The target is an MmcQ/YjbR family DNA-binding protein from Bacteroidales: MDIEALRDYCLSKGLATECFPFDETTLVFKVGSKMFAWVDLENPEWVILKSDPDEAIDLRDRYADILPAYHMNKKHWIQVRLEGGVPARVLKELVDCSYRLVIAKMTRKERMSLFPDGKYF

The starting binder is a nanobody, numbered sequentially along its chain: QVQLVESGGGLVQAGGSLRLSCTASGRSISGYNMAWFRQAPGKERDRVSAIIKEDNIPWYHDSVKGRFTISRDNAKNTVYLQMNSLKPEDTAVYYCAATTSENLRYESNYDYWGQGTQVTVSS

Predicted complex (target, then binder):
Amino acid sequence: MDIEALRDYCLSKGLATECFPFDETTLVFKVGSKMFAWVDLENPEWVILKSDPDEAIDLRDRYADILPAYHMNKKHWIQVRLEGGVPARVLKELVDCSYRLVIAKMTRKERMSLFPDGKYF
Amino acid sequence: QVQLVESGGGLVQAGGSLRLSCTASGRSISGYNMAWFRQAPGKERDRVSAIIKEDNIPWYHDSVKGRFTISRDNAKNTVYLQMNSLKPEDTAVYYCAATTSENLRYESNYDYWGQGTQVTVSS
């Protein structure tokens, strides 16, 4: 799965947007105020995703192309190599998990503002 | 209004470490994106590191990656900059700044600034 396919998939998530909050090269995907995926366009072979701490340990053991995120909270963030040994289906599942994890950490007020019918993917 | 006060600056030998603190009063820092800037003599003020309020996502300028670590302690209303492996090039006045803007790139987006703390790294 290449970076363009990853971008398209991230933006397909409900209410997902993209922005450059830090510099001109750090592409971030957000839902509301929460970042669920990002890519350094100067090192575009990796996507950074949120993960459950226990699942992150298992993923890193299973896939050589999944590492603790560089300069991030290593318990909650992973980096996944694009166009590597991680199948596209698995990468999409990891994006979905990251998306749901950040929504779950929103306040009830923010979540109801973004998803007034209580539905999100 | 947010008031920001830096501390922890000083003189240190090259290869040494310092931890800067930025303590806020007036409002909780949990509502703000925070950054550390530095200004060396005769140079423009540059952003060194930033931390996002929602998930504590850090950002580092390439010149400090691997050496500096930004962190936040909302209970103490304080942001830290742990500076390791210091070099003479790190000599500057270090400023803490706060913004509610989602764009952290530009110094003009930061509404509140500390007075600065001097860091001097000797050879």

The target's site combines strand residues, including Lys30, Lys34, Met35 and Trp38, with loops carrying Phe20 through Glu24, Ser33, His71 and Met72. The nanobody meets it with CDR2, CDR3 and nearby framework residues. All structures and binding effects described here are predicted, not measured.

The first step changes proline 58 to serine and tryptophan 59 to leucine in CDR2, and the variant underperforms the starting design in silico by a wide margin. Pro58 packs against the target's Met72, while Trp59 lies against its Phe22 and hydrogen-bonds to its Asp23. Leucine cannot donate that bond, and serine loosens the backbone. The variant has no reliable pose, so its contacts are unknown.

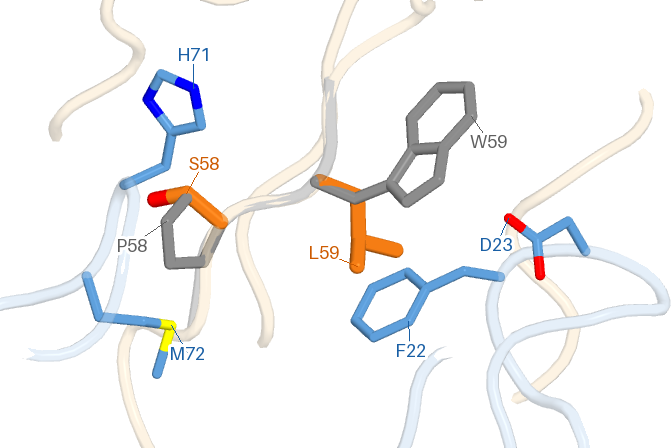
Tryptophan 59 to leucine and proline 58 to serine, overlaid on the earlier pose near target Phe22, Asp23, His71 and Met72, with old side chains gray, new ones orange and target residues blue. The close-ups each come from a single predicted structure, whose polar contacts are dashed; the text follows the consensus of the predictions, so the two can differ.

Changing isoleucine 51 to tyrosine, also in CDR2, underperforms in silico. Ile51 has no steady contact with the target and the variant cannot be placed confidently, so contacts do not explain the result.

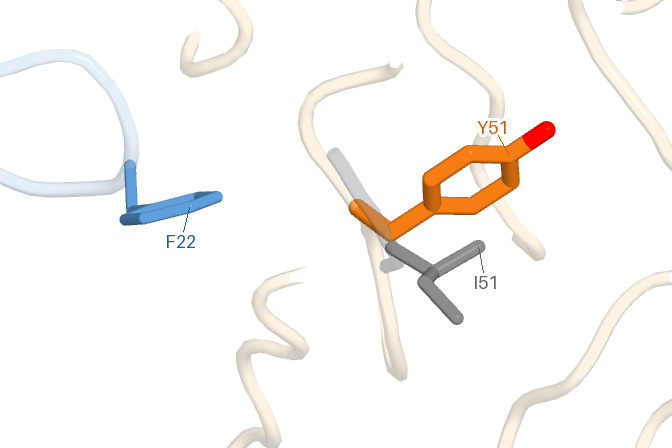
Isoleucine 51 to tyrosine, with target Phe22.

The next step combines isoleucine 52 to tryptophan, aspartate 55 to asparagine, tryptophan 59 to lysine and, in CDR3, leucine 104 to arginine. It badly underperforms in silico and yields no dependable pose. Ile52 packs against the target's Phe22 and Met35, where tryptophan may be too bulky. Asn55 lacks the charge that pairs Asp55 with the target's Lys34 and Lys50, and Lys59 offers no aromatic ring. Leu104 bonds backbone to backbone with the target's Pro21. No single substitution can be blamed.

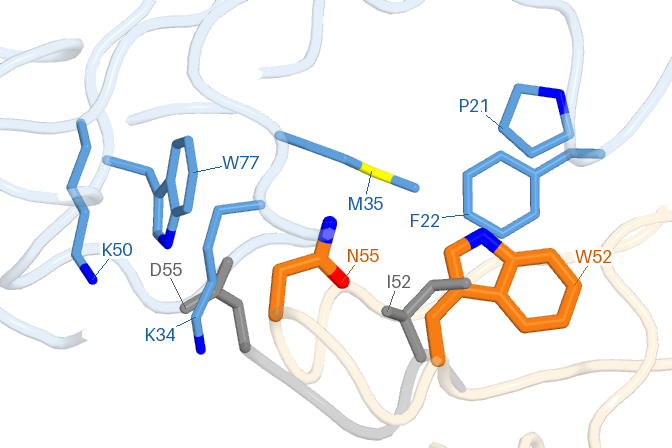
Aspartate 55 to asparagine and isoleucine 52 to tryptophan, overlaid on the earlier pose near target Pro21, Phe22, Lys34, Met35, Lys50 and Trp77.

In CDR3, glutamate 102 to glutamine, asparagine 103 to serine, leucine 104 to alanine and arginine 105 to lysine together underperform heavily in silico. Originally, Glu102 forms a salt bridge with the target's Lys30, Asn103 grazes its Pro21, and Arg105 packs against its Phe22 and Asp23. Removing a charge while trimming the loop's side chains may leave too little to hold it in place, although the new pose is too uncertain to tell.

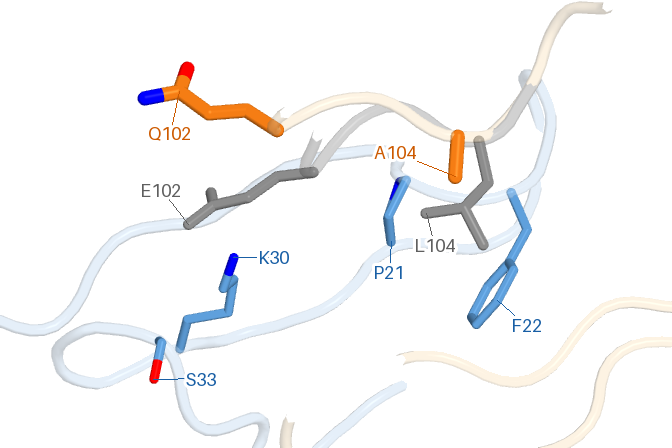
Glutamate 102 to glutamine and leucine 104 to alanine, overlaid on the earlier pose near target Pro21, Phe22, Lys30 and Ser33.

Pairing proline 58 to valine with glutamate 102 to tyrosine underperforms in silico, again without a trustworthy pose. Valine could pack against the target's Met72 but lacks proline's rigidity, and tyrosine cannot form the salt bridge to its Lys30.

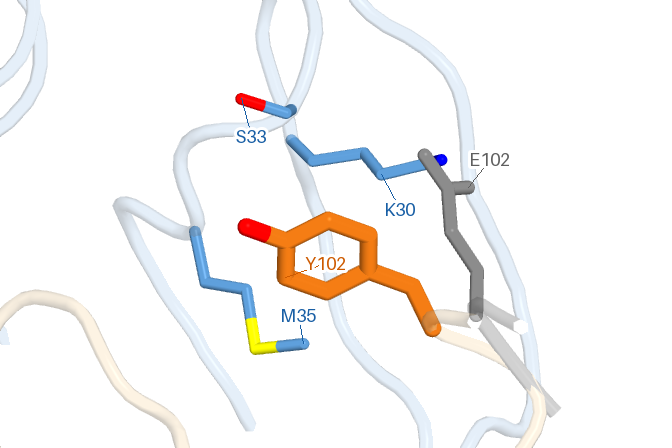
Glutamate 102 to tyrosine, with target Lys30, Ser33 and Met35.

On its own, tryptophan 59 to aspartate underperforms sharply in silico. No credible pose emerges, but the chemistry suggests a cause. A broad ring that covers the target's Phe22 and donates a hydrogen bond to its Asp23 becomes a small acid, which covers little and would repel Asp23.

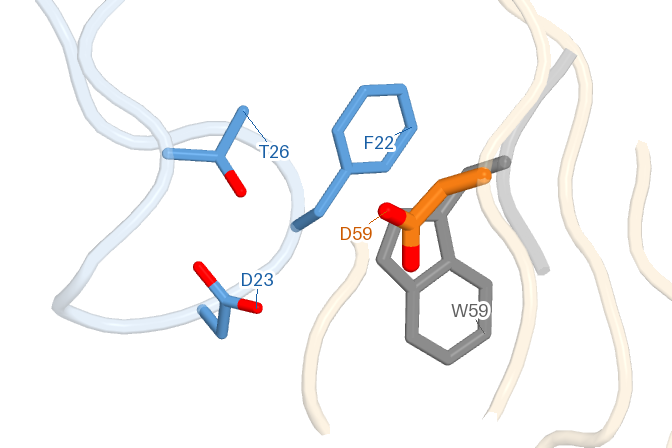
Tryptophan 59 to aspartate, with target Phe22, Asp23 and Thr26.

With asparagine 103 to leucine and arginine 105 to serine, the nanobody greatly underperforms in silico and its position becomes uncertain. Asn103 has little contact to lose, whereas serine is probably too short to reach the target's Phe22 and Asp23 as Arg105 does. Either substitution could still contribute.

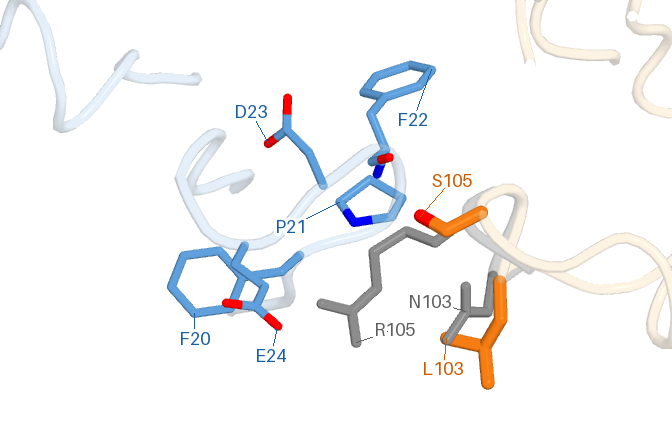
Arginine 105 to serine and asparagine 103 to leucine, overlaid on the earlier pose near target Phe20 through Glu24.

Glutamate 54 to aspartate, together with glutamate 102 to asparagine, underperforms in silico. Glu54 in CDR2 rests against the target's Ser33 and Lys34, and aspartate keeps its charge with less reach. Asn102 is both shorter than glutamate and neutral. These are plausible costs, but there is no firm pose to confirm them.

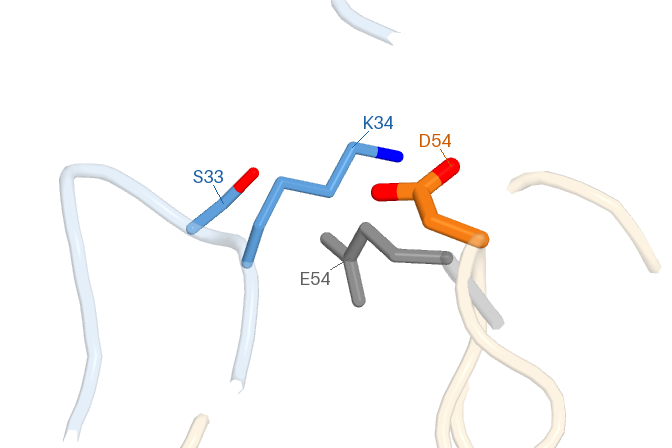
Glutamate 54 to aspartate, with target Ser33 and Lys34.

Another step introduces glutamate 54 to leucine, proline 58 to serine, glutamate 102 to valine and asparagine 103 to glycine. It underperforms severely in silico, with no settled pose. The acids facing the target's Lys34 and Lys30 disappear while both loops gain flexibility, and these effects cannot be separated.

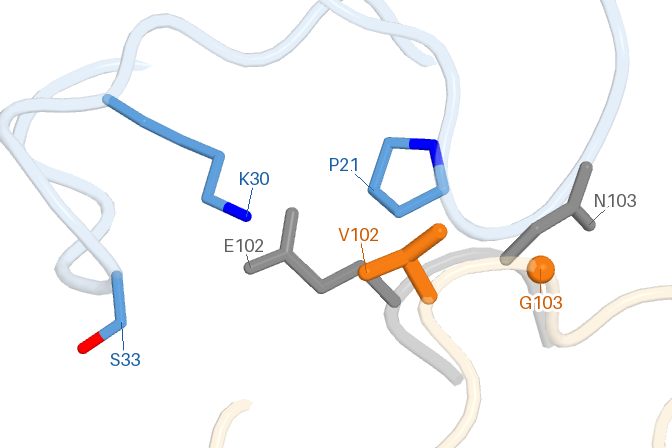
Glutamate 102 to valine and asparagine 103 to glycine, overlaid on the earlier pose near target Pro21, Lys30 and Ser33.

Aspartate 55 to arginine plus arginine 105 to isoleucine also underperforms by a large margin in silico. In the starting arrangement, Arg55 would bring positive charge toward the target's Lys34 and Lys50, and Ile105 would remove it from beside the target's Asp23. The variant's own arrangement is unresolved.

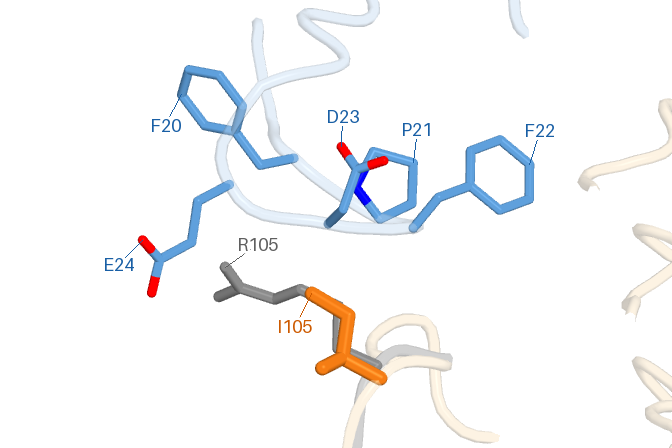
Arginine 105 to isoleucine, overlaid on the earlier pose near target Phe20 through Glu24.

A variant carrying aspartate 55 to methionine, isoleucine 57 to leucine, glutamate 102 to aspartate and arginine 105 to leucine underperforms in silico. Ile57 in CDR2 sits among the target's Phe22, Met35, Met72 and Trp77, and leucine preserves its hydrophobic character. The other substitutions remove or shorten charged side chains, but without a reliable pose the cause stays open. The starting nanobody remains the best design so far.

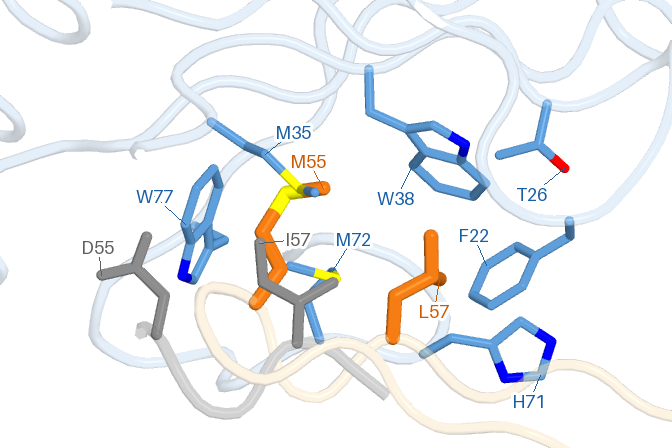
Isoleucine 57 to leucine and aspartate 55 to methionine, with target Phe22, Thr26, Met35, Trp38, His71, Met72 and Trp77.

Aspartate 55 to proline, made alone, outperforms the starting nanobody in silico and is carried forward. The salt bridges to the target's Lys34 and Lys50 give way to packing against its Met35, Met72 and Trp77. Proline's nonpolar ring suits that patch and may also steady the CDR2 turn.

Neighboring contacts shift as well. The binder's Ile52 reaches target Pro21, its Trp59 packs against target Asp23, and its framework Lys65 pairs with target Glu42. Meanwhile the binder's Glu54 stops packing on target Lys34, and its Ile57 leaves target Met35 and Trp77. The original salt bridges at position 55 are evidently dispensable in the model.

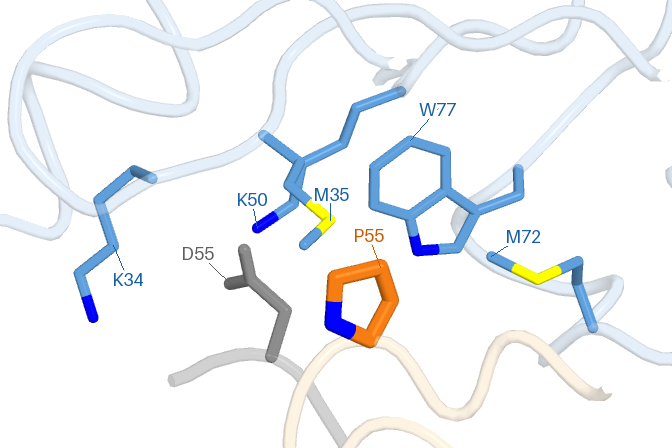
Aspartate 55 to proline, with target Lys34, Met35, Lys50, Met72 and Trp77.

Adding isoleucine 57 to leucine and asparagine 103 to glutamine gives a variant that outperforms the best design so far in silico, and both are kept. Leu57 retains isoleucine's current contacts with the target's Phe22, Trp38 and Met72 and adds Met35, perhaps because it branches farther from the backbone. Where Asn103 only brushed the target's Pro21, the longer Gln103 hydrogen-bonds to the backbone of its Phe20. Either gain could account for the result.

Elsewhere, the binder's Ile52 loses target Met35, its Trp59 no longer packs on target Asp23, and its Asp62 moves away from the like-charged target Glu42.

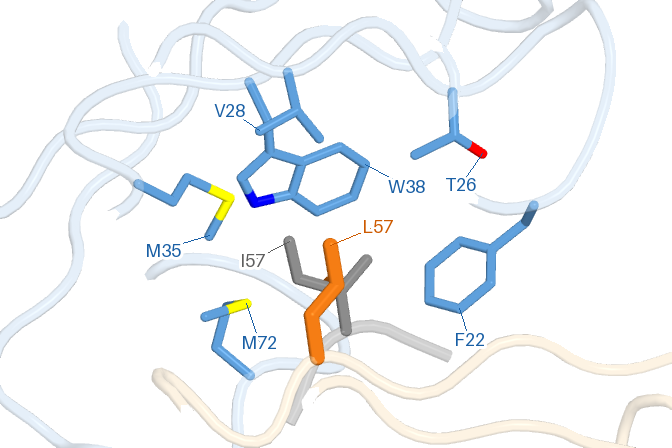
Isoleucine 57 to leucine, with target Phe22, Thr26, Val28, Met35, Trp38 and Met72.

The following step makes isoleucine 51 to tyrosine, isoleucine 52 to threonine, proline 55 to aspartate and aspartate 111 to glutamate. This set outperforms in silico and becomes the best design so far. Thr52 keeps the contact with the target's Phe22 but gives up Pro21. The restored Asp55 leaves the target's Met72 and Trp77 and, instead of resuming its salt bridges, packs against Met35 and hydrogen-bonds to its backbone. The binder's Glu54 gains packing on target Ser33, while its Asp62 again approaches target Glu42.

Tyr51, like the isoleucine it replaces, only skims the target's Phe22, and position 111 in CDR3 makes no steady contact before or after. No substitution can claim the gain alone. Tyr51 underperformed by itself and Pro55 outperformed aspartate earlier, so their effects probably depend on the surrounding residues.

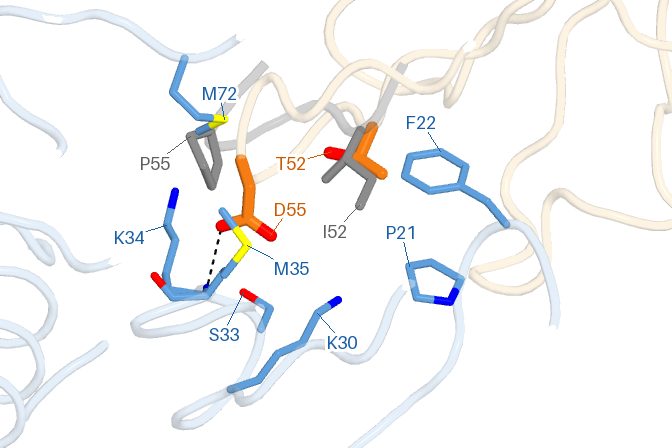
Proline 55 to aspartate and isoleucine 52 to threonine, with target Pro21, Phe22, Lys30, Ser33, Lys34, Met35 and Met72.

Proline 58 to alanine with glutamine 103 to aspartate markedly underperforms the best design so far in silico, and neither is kept. Pro58 by now lightly touches the target's Phe22, His71 and Met72, and alanine retains only the touch on Phe22. Asp103 loses the hydrogen bond to the target's Phe20 backbone and merely grazes Phe20 and Pro21. A shorter side chain that cannot donate a hydrogen bond may explain the decline, as may a more flexible CDR2.

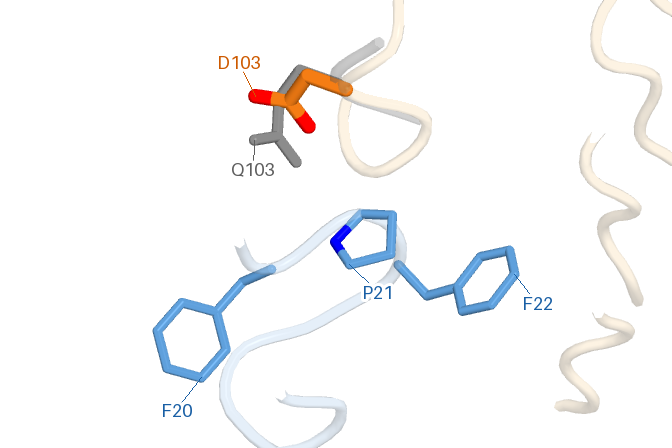
Glutamine 103 to aspartate, with target Phe20, Pro21 and Phe22.

The best design overall carries Tyr51, Thr52, Leu57, Gln103 and Glu111. It far outperforms the starting nanobody in silico, and its interface is predicted with moderate confidence: QVQLVESGGGLVQAGGSLRLSCTASGRSISGYNMAWFRQAPGKERDRVSAYTKEDNLPWYHDSVKGRFTISRDNAKNTVYLQMNSLKPEDTAVYYCAATTSEQLRYESNYEYWGQGTQVTVSS

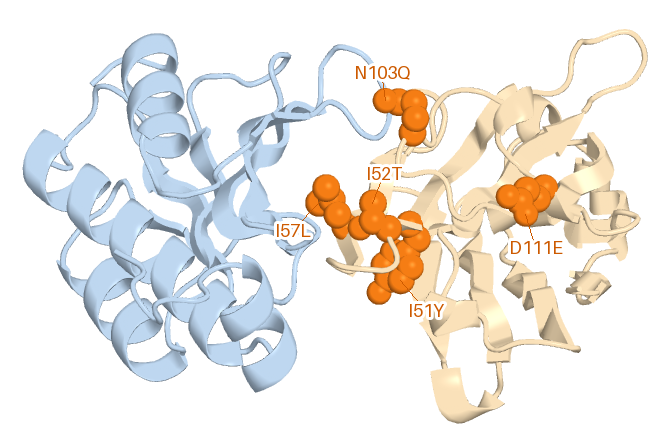
The whole final complex, with the target pale blue, the binder pale orange and side chains that differ from the start as orange spheres.

The predictions favor a binder built around the target's Phe22. The nanobody surrounds it with Ala50, Thr52, Leu57, Trp59, Leu104 and Arg105, while framework Arg47 bonds to its backbone. Position 59 is best served by a large aromatic that also donates a hydrogen bond to target Asp23, and position 57 by an aliphatic side chain that reaches target Met35, Trp38 and Met72. Along the target's backbone, the models favor a long amide at 103 for Phe20 and a main-chain bond from 104 to Pro21. Glutamate at 54 pairs with target Lys34, and position 55 can engage target Met35 with either proline or aspartate, depending on its neighbors.

The clearest thing to avoid is a small acid in place of Trp59. The predictions also argue for keeping Pro58, Glu102 and Arg105, and against great bulk at 52, positive charge at 55 or an acid at 103, although those changes were tested only in combinations.